# Substitutions in a nanobody against a cupin domain-containing protein

The target is a cupin domain-containing protein from Bacteroidota.

Target sequence, possibly one domain of the protein: MSTNLRDYITSSELEDWKPLIEDGINTHGIFVKVLRYDNAIKRAVTFLLKFEAGASYPYHNHPAGEEAFVMDGEVYFNEQKLRKGDYLYTPPTFKHSVKTDTGCVILFIVPQEVEIL

Starting nanobody, numbered sequentially along the chain: QVQLVETGGGLVQAGGSLRLSCVASGGIPSRYVMGWFRQAPGKERDFVAGITGSDGNTYYQDSVKGRFTISRDNAKNTVYLQMNSLKPEDTAVYYCKAARGWSFVYESDDDVWGRGTLVTVSS

This is the structural model for those sequences.
């Protein structure tokens, strides 16, 4: 384990937005920056999503829960509107969808793969 | 074991076209995303285009939209990249990649990569 703090720093402003690509789901208008990738479970655990205006992500479940923090814009988780500064924790088995009318940027922490319903 | 082999690279003048092919052997699961990255000299490998397996959705880097077209022939286990209106800045080694889900756009130890094919665009 490194004792150099720089080995643990990721600067999101130096990362490019890349398209979110998932087989079987329409993810057009959604972009990702990965902040932490966990090699032990082979997945991104902490990431930013940028949703362009009108983009959505379908109804799904997070088997180990999900944390979300709205960094910019406005977004609906199910029927609940969240805006910049709002934080959401959904426990395991709490199902939701995500959509935005005007666009948003959200920090996500997702310990396990999503289950599309 | 899945292997990816790229063909179709070469030297072309600016404004020209090339078609890259990537043949997958060993069977690619239908849910894998396949596509292309490129690495110009002195730069990191960067996303170019991707195509999903089950629904055929396509994604492109902004700088290649309208010029490049990705397509997939599942019967031949082949992904194509049609590159039109080529520019000198498109000069790079082009790599085919296959990966599950959205790890496609990020490097992972489980990614499947081809060996690459060189595209040189002269002015």
């Amino acid at each position: 384990m490194s004792t150099n703090l720089r080995d643990y720093i990721t600067s999101s402003e130096l990362e490019d937005w890349k398209p979110l690509i998932e087989d079987g789901i329409n993810t057009h208008g959604i972009f990702v920056k990965v902040l932490r990738y966990d090699n032990a479970i082979k997945r991104a655990v902490t990431f930013l999503l940028k949703f362009e205006a009108g983009a959505s992500y379908p109804y799904h479940n997070h088997p180990a829960g999900e944390e979300a923090f709205v960094m910019d814009g406005e977004v609906y988780f199910n029927e609940q509107k969240l805006r910049k500064g709002d934080y959401l924790y959904t426990p395991p088995t709490f199902k939701h969808s995500v959509k935005t009318d005007t666009g948003c940027v959200i920090l996500f922490i997702v310990p396990q793969e999503v289950e599309i319903l | 074991q899945v292997q990816l082999v790229e063909t179709g690279g070469g030297l072309v003048q600016a404004g020209g076209s090339l078609r890259l092919s990537c043949v997958a052997s060993g069977g690619i699961p239908s849910r894998y995303v396949m596509g292309w990255f490129r690495q110009a000299p002195g730069k990191e490998r960067d996303f170019v285009a991707g195509i999903t397996g089950s629904d055929g959705n396509t994604y492109y880097q902004d700088s290649v939209k309208g010029r490049f077209t990705i397509s997939r022939d599942n019967a031949k286990n082949t992904v194509y990249l049609q590159m039109n209106s080529l520019k000198p800045e498109d000069t790079a080694v082009y790599y085919c990649k296959a990966a599950r889900g959205w790890s496609f756009v990020y490097e992972s130890d489980d990614d499947v990569w081809g060996r690459g094919t060189l595209v040189t665009v002269s002015s």

Structures and outcomes here are computed rather than measured, so read every effect on binding as a prediction.

## S to I at position 103

Changing S to I at position 103, in CDR3, is expected to enhance affinity. The serine has no steady contact with the target, whereas the isoleucine rests against V32 and V34 on a target strand. A branched hydrocarbon side chain suits these valines, and covering them probably explains the gain. Nearby, binder F104 picks up target I21, while binder W102 lets go of target L20 and V32. This variant becomes the working design.

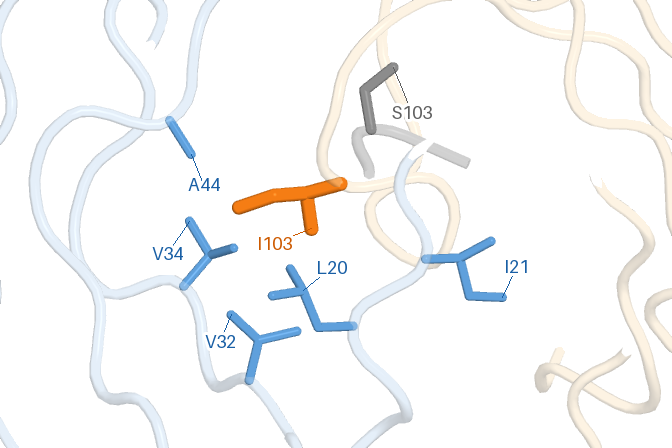
S to I at position 103, with the old side chain in gray, the new one in orange, and target residues including L20, V32 and V34 in blue. The close-ups each come from a single predicted structure, whose polar contacts are dashed; only those that persist from model to model count as bonds in the text.

## Y to K at position 59

With Y to K at position 59, in CDR2, predicted binding is weaker. The tyrosine lies against target P19, I21 and H28 and hydrogen bonds to T27. Lysine preserves most of this and adds a hydrogen bond to the backbone of target L20, but it loses H28, as do binder N57 and T58. The aromatic ring may help hold this stretch of CDR2 against the target loop. Y59 stays.

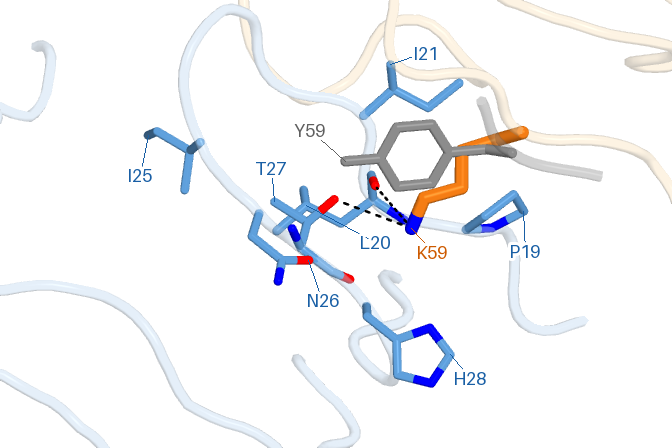
Y to K at position 59, near target P19, L20, I21, T27 and H28.

## Y to R at position 106 and D to G at position 109

Combining Y to R at position 106 with D to G at position 109, both in CDR3, gives a poorer predicted binder. Arginine meets target V34 and Y37 just as tyrosine does, and position 109 only grazes target K42 before and after. The contacts do not explain the decline, and neither substitution is kept.

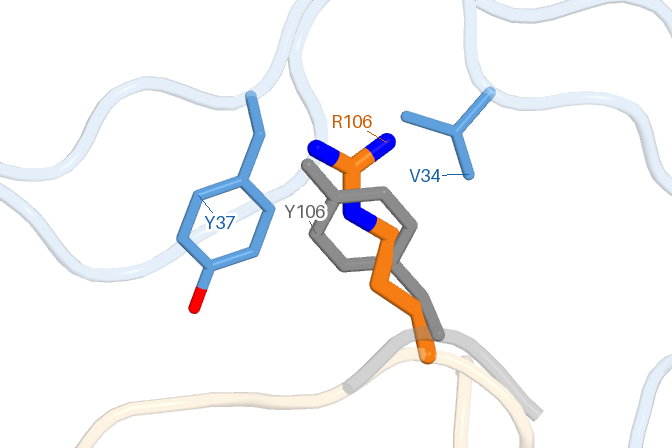
Y to R at position 106, beside target V34 and Y37.

## N to L at position 57 and E to D at position 107

A variant with N to L at position 57 in CDR2 and E to D at position 107 in CDR3 comes out ahead in the prediction. The asparagine hydrogen bonds to the backbone of target I25 and touches H28, and leucine trades both for packing against target N26. Binder E107 has no steady partner, while D107 just brushes target Y37. Binder Y106 also leaves Y37 and gains a hydrogen bond to the backbone of target V34. Either substitution could be responsible, and both enter the working design.

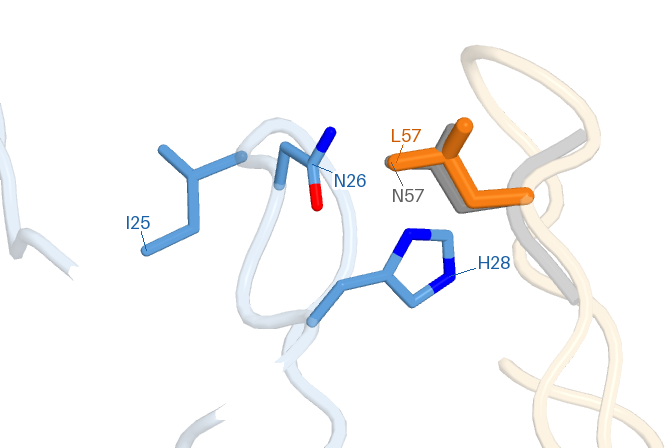
N to L at position 57, with target I25, N26 and H28.

## L to I at position 57

The substitution L to I at position 57 is predicted to be about neutral. Isoleucine keeps the contact with target N26 and also reaches H28, to no clear advantage. These nonpolar side chains are the same size, and the site seems to accept either branching pattern. The working design retains leucine.

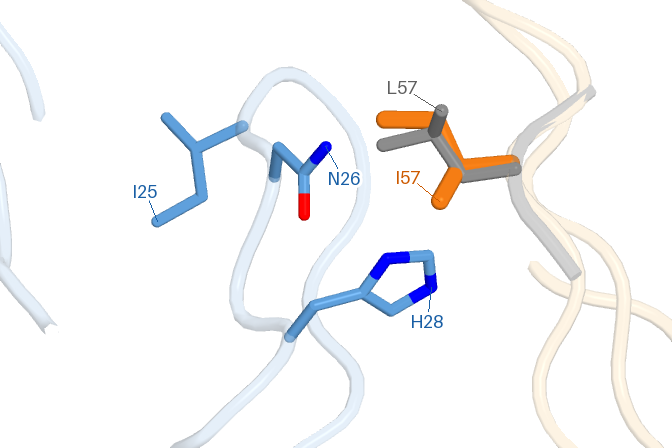
L to I at position 57, alongside target I25, N26 and H28.

## L to R at position 57 and I to S at position 103

Together, L to R at position 57 and I to S at position 103 are expected to reduce affinity. Arginine still lies against target N26. The restored serine, however, gives up target V32, V34 and F47 for a faint touch on Y37, and binder F104 loses target I21. Uncovering that hydrophobic patch is the likelier cause, given the earlier result at position 103 alone, though arginine may contribute. Both substitutions are dropped.

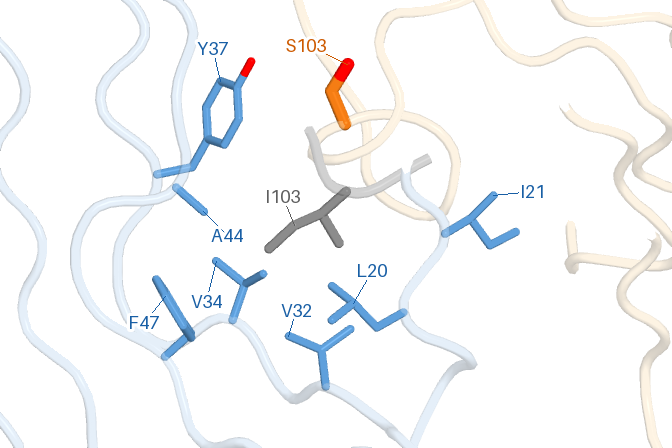
I to S at position 103, with target V32, V34, Y37 and F47.

## V to Y at position 33 and W to S at position 102

Predicted binding is much weaker with V to Y at position 33 in CDR1 and W to S at position 102 in CDR3. Tyrosine keeps the valine's contacts with target I21 and D23, adding E22 and a hydrogen bond to the D23 backbone. Serine cannot cover what the tryptophan does, namely target E22, F47 and V114, and only skims the surface. Binder Y59 also loses target P19. Removing a large ring at 102 and adding bulk at 33 could each be costly, so the variant is set aside without a single culprit.

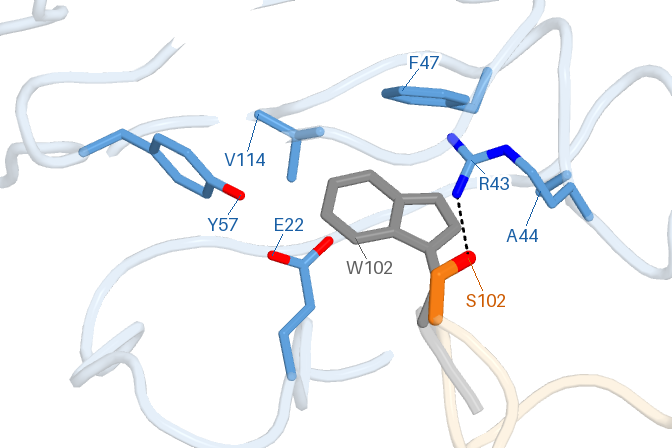
W to S at position 102, among target E22, R43, F47 and V114.

## R to L at position 31

Changing R to L at position 31, in CDR1, leaves predicted binding about the same. The arginine has only a marginal contact with target D23, and leucine has no steady contact at all. Opposite charges near each other can look important, but this pair apparently contributes little. R31 remains.

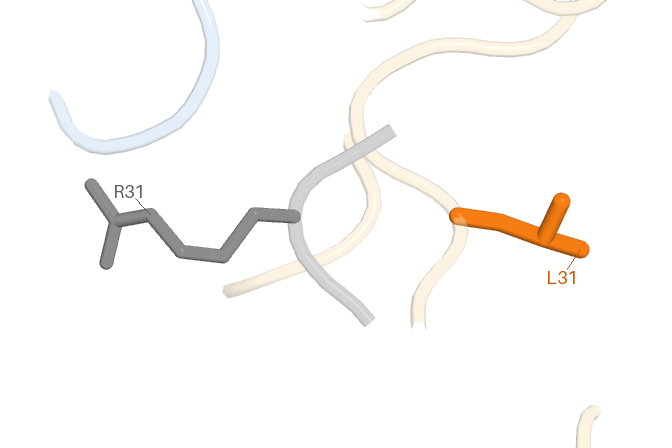
R to L at position 31, with the old binder laid onto the new pose and no target residue close enough to draw.

## Y to S at position 59 and I to L at position 103

The pairing of Y to S at position 59 with I to L at position 103 is predicted to be strongly deleterious. Serine still touches target P19 and I21 but loses H28 and the hydrogen bonds to T27, and the backbone of binder T58 no longer bonds to H28. Leucine keeps target V32 while exchanging V34 and F47 for L20. The loss of H28 echoes the lysine variant at 59, although the altered shape at 103 may matter too. Neither is adopted.

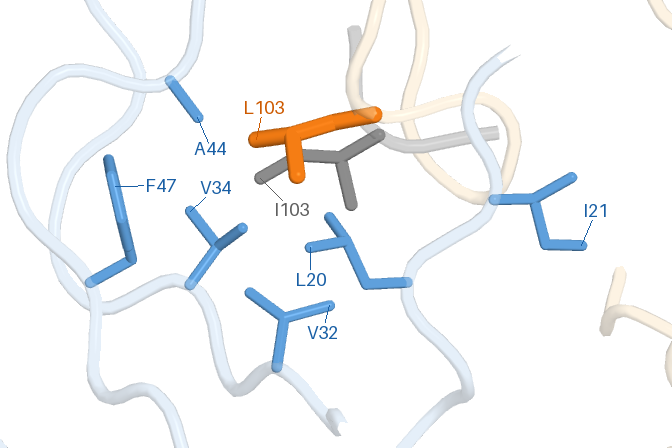
I to L at position 103, with target L20, V32, V34 and F47.

## V to R at position 33 and Y to W at position 106

Making V to R at position 33 and Y to W at position 106 yields a far poorer predicted binder. In the working design, V33 sits against target I21 and D23, while Y106 lies on target K33 and V34 and hydrogen bonds to the V34 backbone. The variant cannot be placed reliably on the target, so its contacts are unknown. Both new side chains are larger, which makes crowding plausible. The working design is unchanged.

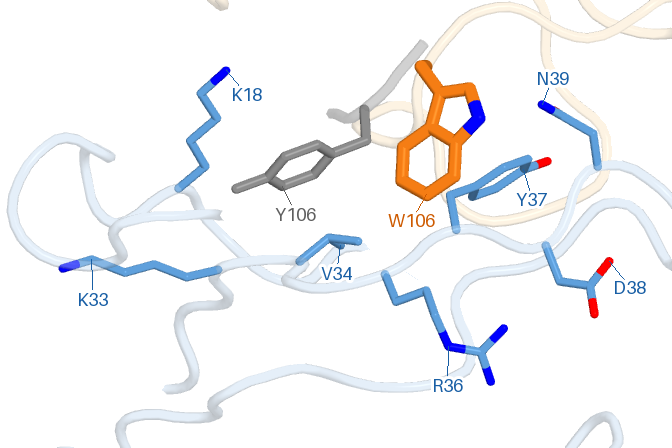
Y to W at position 106, with the variant laid onto the earlier design's pose near target K18, K33, V34 and Y37.

## L to T at position 57

The variant with L to T at position 57 comes out behind in the prediction. Leucine's packing against target N26 disappears, and threonine makes only glancing contact with H28. Since isoleucine serves about as well as leucine, threonine may be too short or too polar to sit well on this loop. L57 is kept.

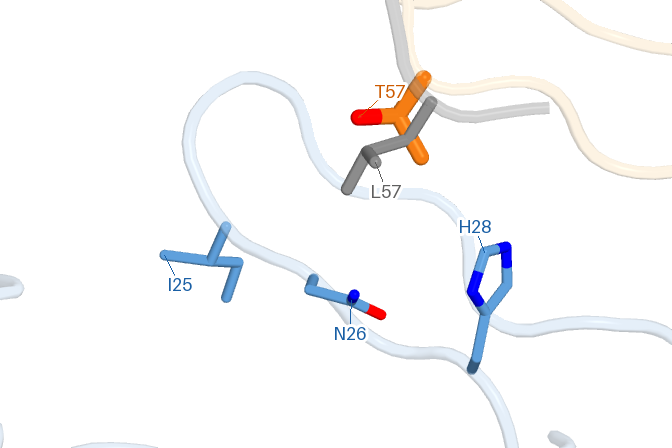
L to T at position 57, near target I25, N26 and H28.

## F to W at position 104 and S to G at position 108

Predicted binding is stronger with F to W at position 104 and S to G at position 108, both in CDR3. Tryptophan rests on target I21 as phenylalanine does, and its backbone now hydrogen bonds to the backbone of I21. Position 108 stays at the fringe, near target Y37. Binder Y106 gains target V32 but loses its hydrogen bond to V34.

Because the new bond uses main-chain atoms, it suggests that the loop settles differently, helped by the larger ring, the flexible glycine or both. The two substitutions join the working design.

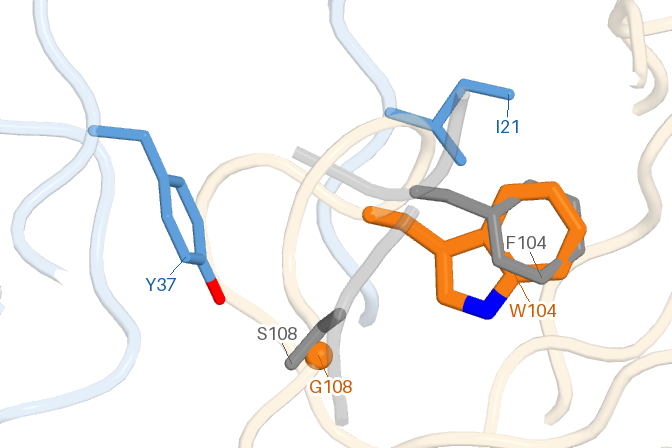
F to W at position 104 and S to G at position 108, with target I21 and Y37.

## T to N at position 52 and Y to S at position 59

Two CDR2 substitutions, T to N at position 52 and Y to S at position 59, are expected to reduce affinity sharply. Beforehand, binder T52 touches target D23, and Y59 engages target P19, I21, T27 and H28. Afterward, no trustworthy arrangement of the complex emerges. The outcome fits a need for the tyrosine, but the asparagine's share is unknown. Both are discarded.

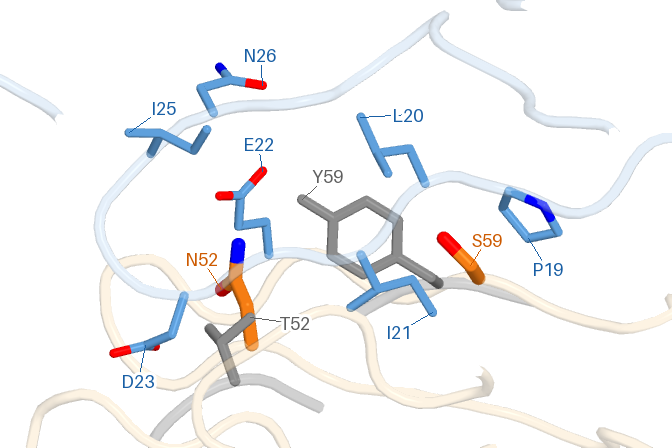
Y to S at position 59 and T to N at position 52, with target P19, I21, D23 and neighboring residues.

## R to H at position 31 and V to R at position 33

With R to H at position 31 and V to R at position 33, both in CDR1, the variant falls far behind in the prediction. Its placement is too uncertain for contacts to be read. Position 31 hardly reaches the target and tolerates leucine, so suspicion falls on position 33, where a long, charged side chain replaces a compact one beside target I21. Any attraction to target D23 seems insufficient to compensate. Neither substitution is carried forward.

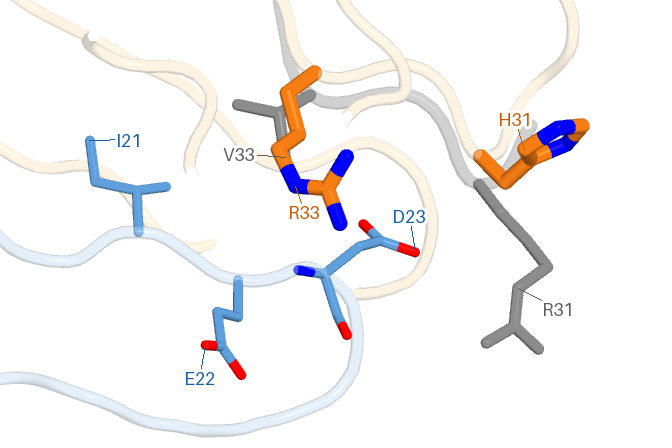
V to R at position 33 and R to H at position 31, beside target I21, E22 and D23.

## G to L at position 53 and Y to S at position 59

Introducing G to L at position 53 with Y to S at position 59 makes a much poorer predicted binder. The glycine, in CDR2, hydrogen bonds through its backbone to target D23, which leucine scarcely reaches. Of the tyrosine's target partners, serine retains only I21. Every variant carrying S59 fares far worse, which implicates it, although it always comes with another substitution. G53 and Y59 both stay.

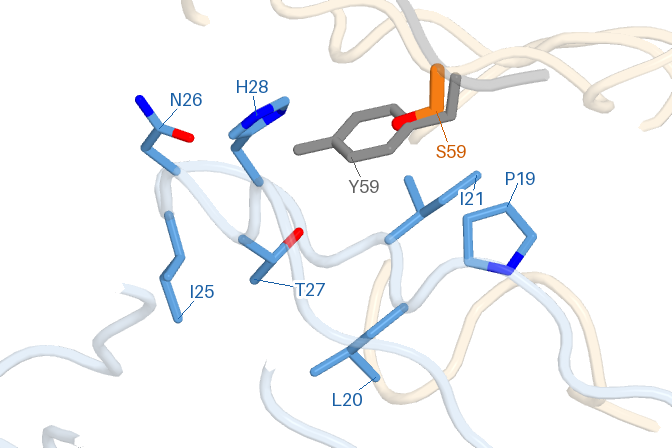
Y to S at position 59, with target P19, I21, T27 and H28.

## V to F at position 33

On its own, V to F at position 33 is predicted to be highly deleterious. Phenylalanine keeps target I21 but loses D23. The effects spread to CDR3, where binder R100 loses its salt bridge to target E113, W102 also parts from E113, and I103 leaves target V32. Both side chains are hydrophobic, so size or shape is the likely problem, consistent with the tyrosine and arginine variants here. Valine is retained.

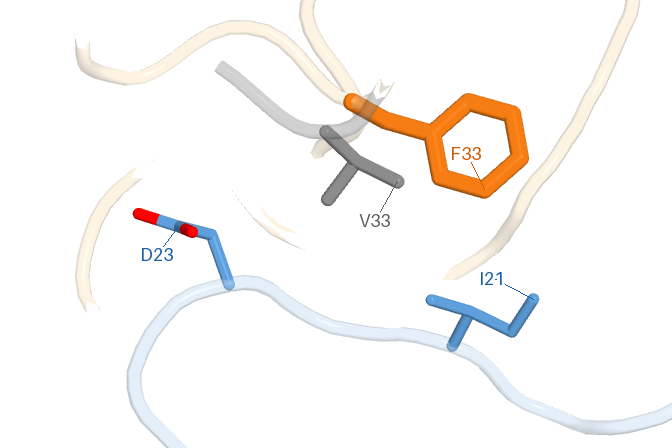
V to F at position 33, next to target I21 and D23.

## G to A at position 101 and D to L at position 109

Predicted binding weakens with G to A at position 101 and D to L at position 109, both in CDR3. Position 101 makes only slight contact in either form. The aspartate lies against target K42, whereas leucine finds no steady partner, and binder Y106 loses target K18 and V32. Removing an acid beside a lysine may be unfavorable, as may stiffening the loop at 101. The variant is not kept.

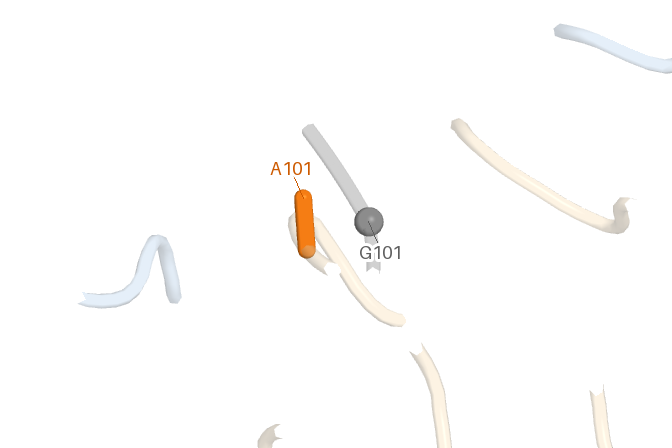
G to A at position 101, with no target residue close enough to draw.

## The final design

The best design overall carries N to L at position 57, S to I at position 103, F to W at position 104, E to D at position 107 and S to G at position 108. It is a far better predicted binder than the starting nanobody, and its interface is modeled with moderate confidence.

Final sequence: QVQLVETGGGLVQAGGSLRLSCVASGGIPSRYVMGWFRQAPGKERDFVAGITGSDGLTYYQDSVKGRFTISRDNAKNTVYLQMNSLKPEDTAVYYCKAARGWIWVYDGDDDVWGRGTLVTVSS

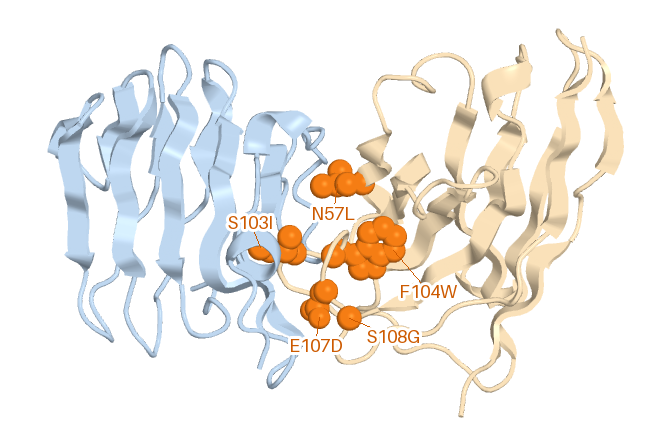
The whole final complex, with the target in pale blue, the binder in pale orange and the side chains that differ from the start as orange spheres.

## What this target wants from a binder

The predictions favor a hydrophobic CDR3 surface. The clearest case is isoleucine at binder position 103, which ends up against target L20, V32 and F47. Around it, binder W102 covers target F47, V110 and V114, binder W104 and V105 meet target I21, and binder Y106 lies on target K18, V32 and V34. Support for these aromatic residues comes only from paired substitutions, as does that for D107 and G108.

Along the target loop from P19 to H28, the predictions favor a compact valine at binder position 33, a tyrosine that both packs and hydrogen bonds at 59, and leucine or isoleucine at 57. Polar contacts complete the modeled interface: binder G53 and S54 hydrogen bond to target D23, and binder D46 and R100 form salt bridges with target K18 and E113, respectively.

The changes to avoid, on these predictions, are added bulk at position 33, loss of the ring at 59, threonine at 57, and serine at 103 or, less certainly, at 102.